# Mutating a minibinder against a Turicimonas cyclophilin-like protein

The target is a cyclophilin-like domain-containing protein from Turicimonas.

Target sequence: MAAEIYLECDGKEYSVSLNDSQEAKEFLKQLPQELKFEDYGAFERIAYLTKKLAPVGPANGFTPLTGDLTYYAPWGNLAVFIKDFRPSTGLYSLGTLSPEALKSIKESGSRKIRFYSKD

Starting binder: GMSLREKFERKIEELKEVLAEHPGISKKLRKRVKRNIAMAEAETDDSKLVEGIDALERAIIAIEN

Computed backbone of the complex, before any changes:
């Protein structure tokens, strides 16, 4: 069951479309959550979750595209991709960000993103 | 060919070499990569080696790009 959630970055709100994977459902259960993201190379911004998600299914090597919101199971972090990246074992798609949300995140000095649902 | 454990250990050494060759990366990235190396060197559970190699490769890419 796919869900729409929201993120707030620097006072602006954007919708986020989660997919219907088990890991996206587990992420939804942890909301609301405020996270500080940091650069990890030139391709992604990462933030550790308070609690690891319990993903199901095999690690098949997910190929991230710019704007993908993902979970990296080996370290328990979210990763927002700001550039396309090669396939990565242990990486799971949670959903996608709009271009406007991604731009806001890339430009943020605070690097704080609050994720929440409205039902 | 090489065993999975041998591939993992070679990737650790590759990451160390790449780290040494890139002194200009940010302090945050350097700290995280050093932490990844330390965790990889302590890893004794063979069931974690595939994801371990992936994590080491991501670090190499992060340093080089």
């Amino acid at each position: 069951m796919a869900a729409e959630i929201y993120l707030e970055c620097d006072g602006k709100e954007y919708s986020v479309s989660l997919n219907d994977s088990q890991e996206a459902k587990e992420f939804l259960k942890q909301l609301p959550q405020e996270l500080k993201f940091e650069d990890y190379g030139a391709f992604e911004r990462i933030a550790y979750l308070t609690k690891k998600l319990a993903p199901v299914g095999p690690a098949n090597g997910f190929t991230p595209l710019t704007g993908d919101l993902t979970y990296y199971a080996p370290w328990g972090n979210l990763a927002v991709f700001i550039k396309d990246f090669r396939p990565s074992t242990g990486l799971y798609s949670l959903g996608t960000l709009s271009p406007e949300a991604l731009k806001s995140i890339k430009e943020s000095g605070s690097r704080k993103i609050r994720f929440y649902s409205k039902d | 060919g090489m065993s999975l454990r041998e591939k993992f250990e070679r990737k650790i050494e590759e990451l160390k070499e790449v780290l040494a060759e890139h002194p200009g990366i940010s302090k945050k990235l350097r700290k995280r990569v050093k932490r990844n190396i330390a965790m990889a060197e302590a890893e004794t559970d063979d069931s974690k080696l595939v994801e371990g190699i992936d994590a080491l490769e991501r670090a190499i890419i992060a340093i080089e790009n």

All structures and binding effects here are computed estimates that still need testing at the bench.

## Trial 1: D54→V and R58→H

This pair is predicted to be very harmful to binding. In the parent sequence, D54 on helix 3 forms a salt bridge with target R86 and hydrogen bonds with Y72, S88 and the T89 backbone. Binder R58 pairs with target E44 and rests against Y72 and F85. Valine has no polar side chain, and histidine is shorter than arginine and mostly neutral, so both salt bridges are probably lost. The variant has no reliable bound pose, and the two effects cannot be separated here.

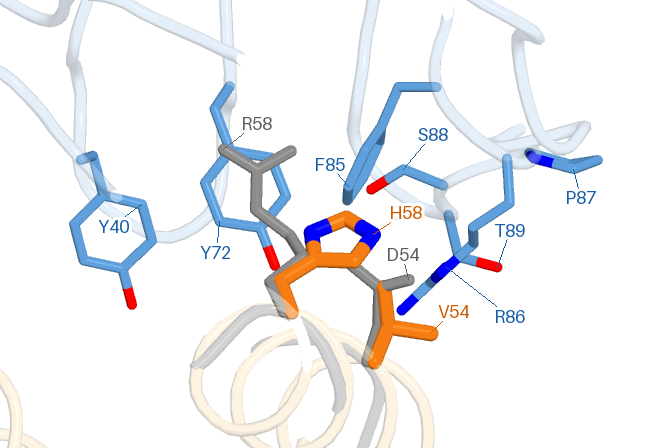
D54→V and R58→H overlaid on the parent's pose, with old side chains gray, new ones orange, and target residues including Y72, F85 and R86 blue. Each close-up shows one of several predicted models, with close polar atoms joined by dashes; only those that persist from model to model count as bonds in the text.

## Trial 2: D54→E

The D54→E variant is expected to lose much of its affinity. Glutamate keeps the charge, yet the binder no longer docks convincingly. The extra methylene likely pushes the carboxylate beyond the spot where target Y72, R86, S88 and T89 can all meet it.

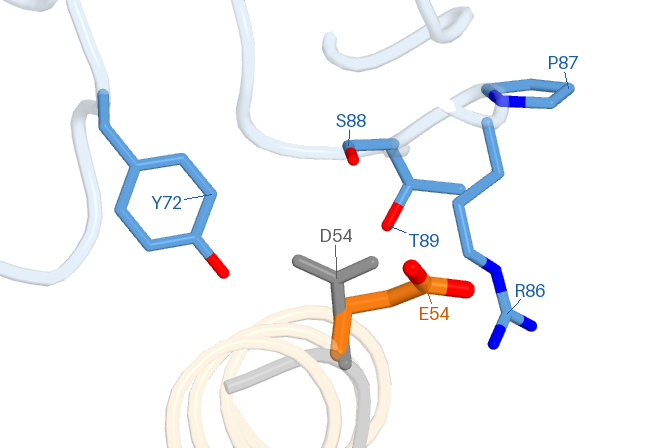
D54→E beside target Y72 and the loop from R86 to T89.

## Trial 3: D54→T

The computed binding call for D54→T is a large loss, again without a dependable pose. Threonine is short and can hydrogen bond, but it offers target R86 no negative charge. Together with glutamate, this suggests that the site needs both the length and the charge of aspartate.

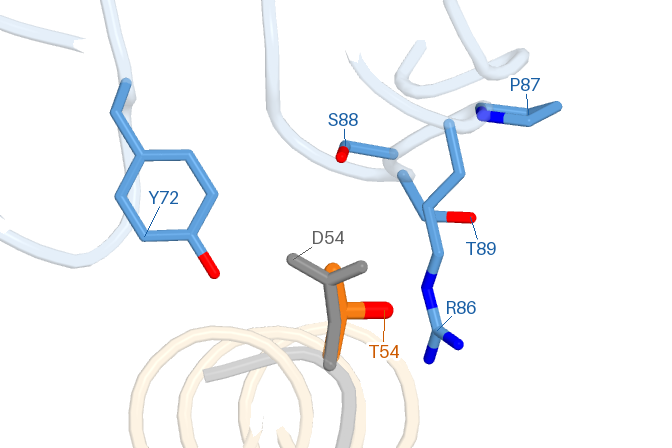
D54→T with target Y72, R86, S88 and T89.

## Trial 4: N36→F and I61→F

For modelled binding, these mutations are harmful. Binder N36, on helix 2, hydrogen bonds to target Y40 and touches W75, while binder I61, on helix 3, sits against target F43, F85 and R86. Phenylalanine cannot make that hydrogen bond and may crowd either site, but the variant's placement is too uncertain to tell. The starting binder remains the parent sequence.

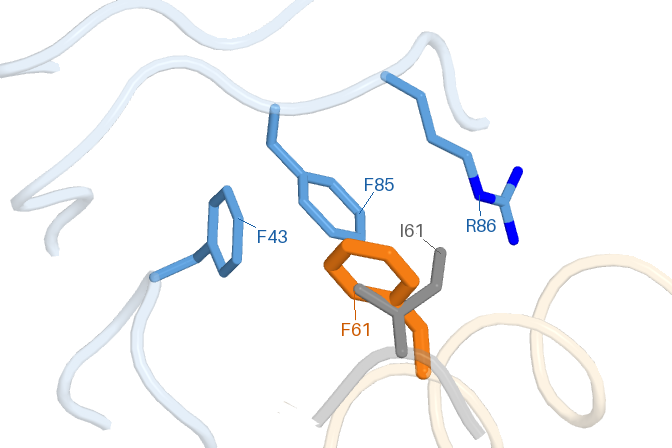
I61→F next to target F43, F85 and R86.

## Trial 5: V33→T and E51→D

This variant is predicted to gain affinity. Position 33, on helix 2, has no persistent target contact as either residue. On helix 3, D51 keeps the contact E51 has with target P74 and adds a hydrogen bond to T89. Binder R58 also picks up target W75. The shorter acid plausibly fits the target loop better, though T33 could contribute indirectly. Both mutations enter the parent sequence.

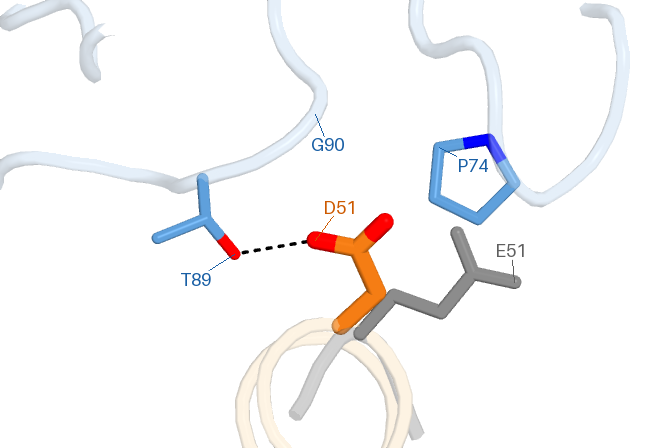
E51→D near target P74, T89 and G90.

## Trial 6: I61→A

The prediction for I61→A is a loss of binding. Isoleucine spans target F43, F85 and R86, whereas alanine reaches only F85. This aromatic patch seems to reward more nonpolar surface than a methyl group supplies, and I61 stays.

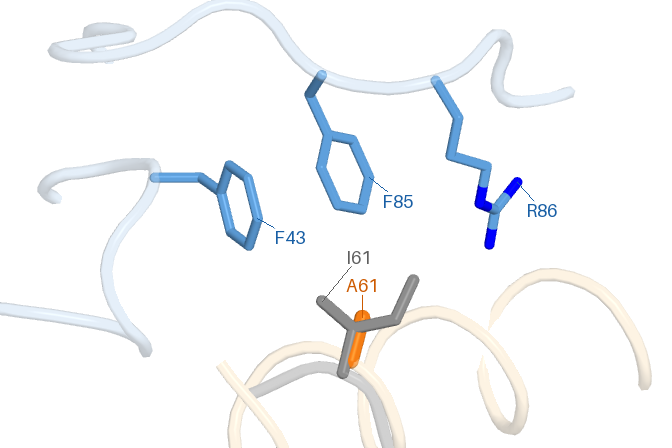
I61→A with target F43, F85 and R86.

## Trial 7: D54→A

D54→A is computed to be very damaging to binding. In the current parent, D54 has its side-chain network with target Y72, R86, S88 and T89, plus a backbone hydrogen bond to R86. Alanine removes the carboxylate, and no trustworthy pose emerges. Since alanine adds no bulk, missing polar bonds are a likelier cause than crowding.

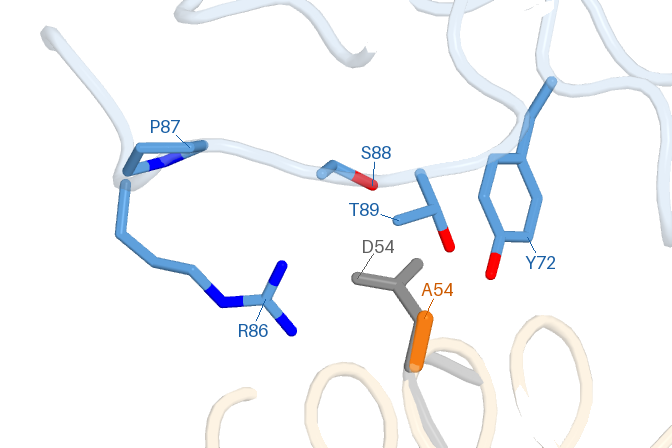
D54→A overlaid on the parent's pose, beside target Y72, R86, S88 and T89.

## Trial 8: D54→E

With T33 and D51 now present, the D54→E variant is again expected to lose affinity sharply. Aspartate's close fit against target Y72 and the R86 to T89 loop gives way to an unresolved binding mode. The mutations carried so far apparently do nothing to accommodate a longer acid.

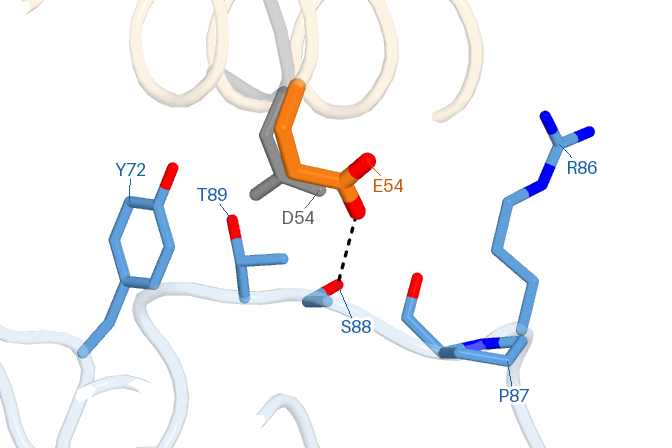
D54→E in the updated parent, with target Y72, R86, S88 and T89.

## Trial 9: D51→A and A55→W

The modelled binding call for this pair is essentially no change. A51 gives up the hydrogen bond to target T89 and only grazes Y72 and P74. On helix 3, W55 retains alanine's backbone hydrogen bond to target Y72 and its packing with Y72 and W75, while binder N36 loses touch with W75. The mutations may each be neutral or may offset one another. Neither is kept.

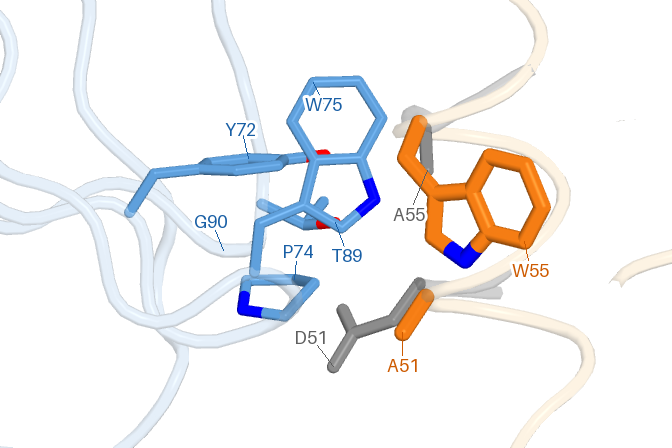
D51→A and A55→W among target Y72, P74, W75 and T89.

## Trial 10: N36→H

For binding, N36→H is predicted to be beneficial. In this parent, N36 contacts only target W75. Histidine lies against both Y40 and W75 and hydrogen bonds to target Y48, which loses its bond with binder R32. A flat ring with polar nitrogens seems well suited to these aromatics, offering packing and hydrogen bonding together. H36 is carried forward.

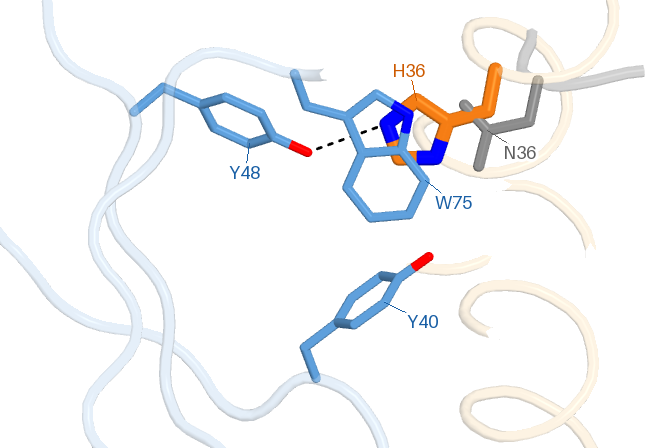
N36→H among target Y40, Y48 and W75.

## Trial 11: H36→Q

The H36→Q variant is predicted to lose a great deal of affinity. Glutamine hydrogen bonds to target Y40 and still touches W75, but it lacks histidine's Y40 packing and Y48 bond. Binder R58 also loses its contact with W75. As both amides fare worse than histidine, polarity alone appears insufficient here. H36 stays.

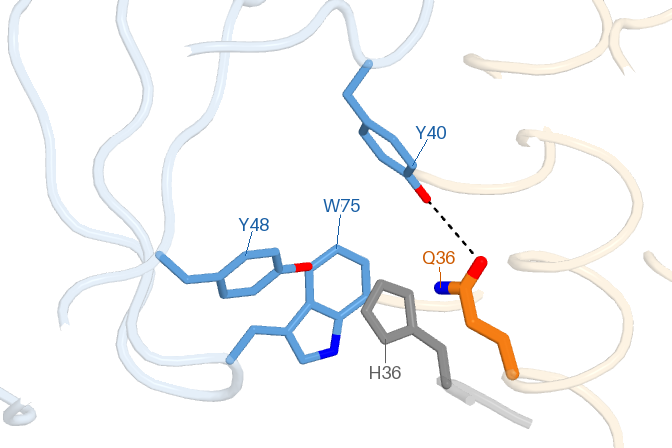
H36→Q with target Y40, Y48 and W75.

## Trial 12: R32→M

The computed binding call for R32→M is a large gain. On helix 2, R32 no longer has its initial salt bridge to target E38 or its hydrogen bond to Y48, and simply lies across E38, I46 and Y48. Methionine covers the same strand residues and adds Y40. Elsewhere, binder A55 gains target P74, and binder D54 loses its hydrogen bond to S88. A flexible nonpolar chain probably fills this site without the cost of partly burying an unpaired charge. M32 joins the parent sequence.

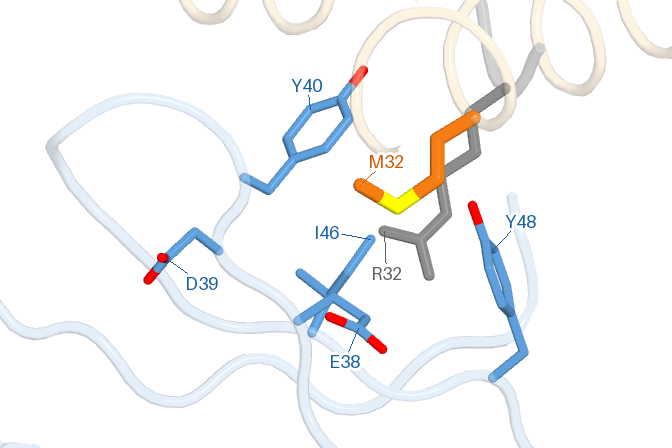
R32→M against target E38, Y40, I46 and Y48.

## Trial 13: L29→D and D51→P

These mutations are predicted to harm binding. On helix 2, L29 leans on target Y40, whereas D29 only brushes Y40 and the like-charged D39. P51 still touches target T89 but lacks aspartate's hydrogen bonds to T89 and the G90 backbone. Binder M32 also loses target Y48, and D54 loses its backbone bond to R86.

A new hydrogen bond from binder T33 to target Y40, and relief of a close like-charge approach between binder K28 and target K36, apparently do not compensate. Either mutation could be responsible, and both are dropped.

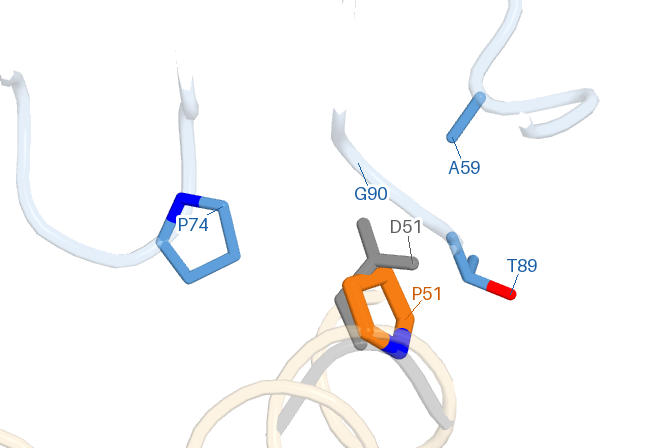
D51→P near target P74, T89 and G90.

## Trial 14: R35→F and R58→W

This variant is expected to bind far more weakly. On helix 2, F35 contacts target Y48 just as R35 does. W58 spreads over a broader target surface that now includes Y40, F81 and L91, but the salt bridge to E44 becomes a hydrogen bond. Binder D51 loses its bond to target G90, and A55 loses P74. The missing charge pair or displaced neighbors may outweigh the extra packing, although F35 could share the blame. Both arginines stay.

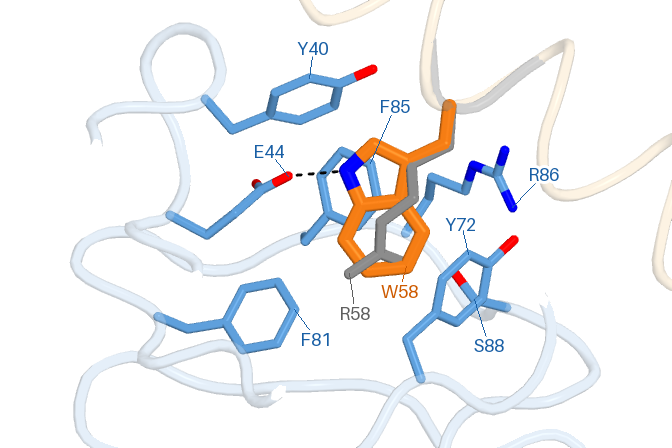
R58→W surrounded by target Y40, E44, Y72, F81 and F85.

## Trial 15: D54→T

In the parent carrying M32 and H36, D54→T is still very harmful to predicted binding. Threonine only skims target Y72 and T89, without aspartate's hydrogen bonds or its salt bridge to R86. Binder E57 also loses its salt bridge to R86, and D51 loses its T89 packing and G90 bond. This suggests that D54 holds that stretch of helix 3 against the target loop.

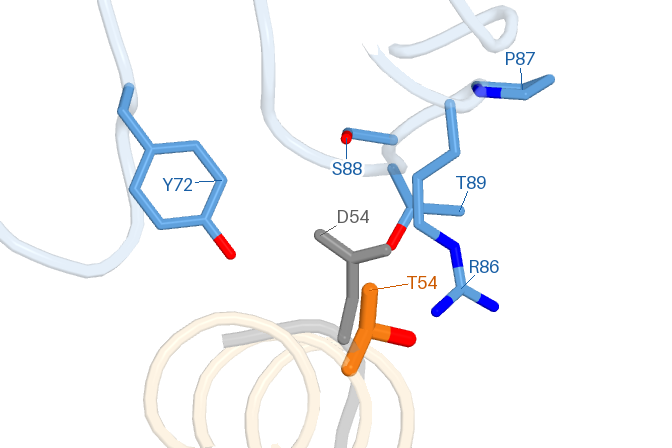
D54→T beside target Y72 and residues R86 to T89.

## Trial 16: A55→F

The prediction for A55→F is a large loss of binding. F55 keeps the backbone hydrogen bond to target Y72 and the packing with Y72 and W75, but loses P74. Binder M32 separates from target Y48, and D51 loses its T89 packing and G90 bond. Size alone is an incomplete explanation, since tryptophan is tolerated alongside D51→A in trial 9. The cost of a ring here may depend on the surrounding binder residues. A55 is retained.

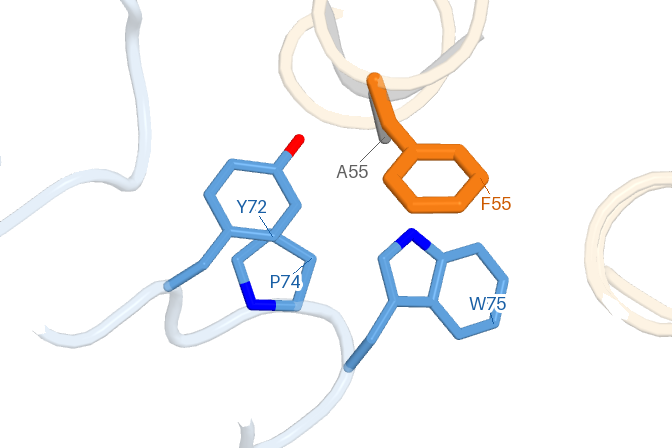
A55→F with target Y72, P74 and W75.

## The resulting design and what this target wants

The best design comes from trial 12 and carries R32→M, V33→T, N36→H and E51→D. Its predicted binding is far better than that of the starting binder, and its interface is modelled with confidence.

Final binder: GMSLREKFERKIEELKEVLAEHPGISKKLRKMTKRHIAMAEAETDDSKLVDGIDALERAIIAIEN

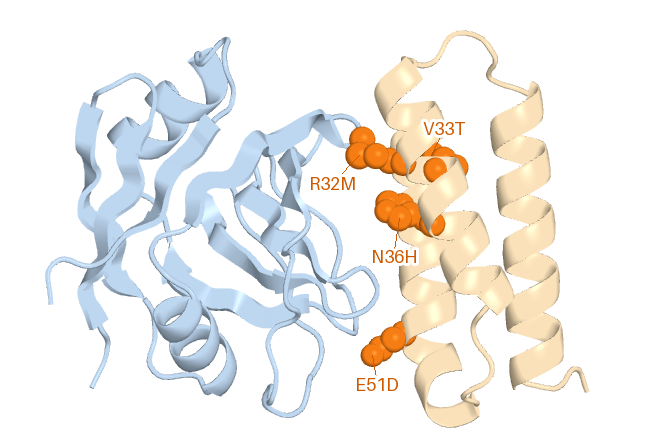
The final complex, with the target pale blue, the binder pale orange, and the side chains of M32, T33, H36 and D51 as orange spheres.

On helix 3, the predictions most clearly favor aspartate at 54, facing target Y72 and the R86 to T89 loop. They also favor keeping I61 over target F43 and F85. Evidence from paired mutations supports, less directly, a short acid at 51 near target T89 and arginine at 58 opposite target E44.

On helix 2, they favor nonpolar methionine at 32 across target Y40, I46 and Y48, and histidine's polar ring at 36 among Y40, Y48 and W75. Binder L29 adds packing on Y40, while T33 has no demonstrated role of its own.

The predictions argue against replacing D54, even with glutamate, trimming I61 to alanine, putting an amide at 36, or adding phenylalanine at 55 in this design. Extra aromatic bulk brings no predicted gain in any variant with a new phenylalanine or tryptophan, so this target appears to prefer well-placed polar groups beside moderately sized nonpolar side chains.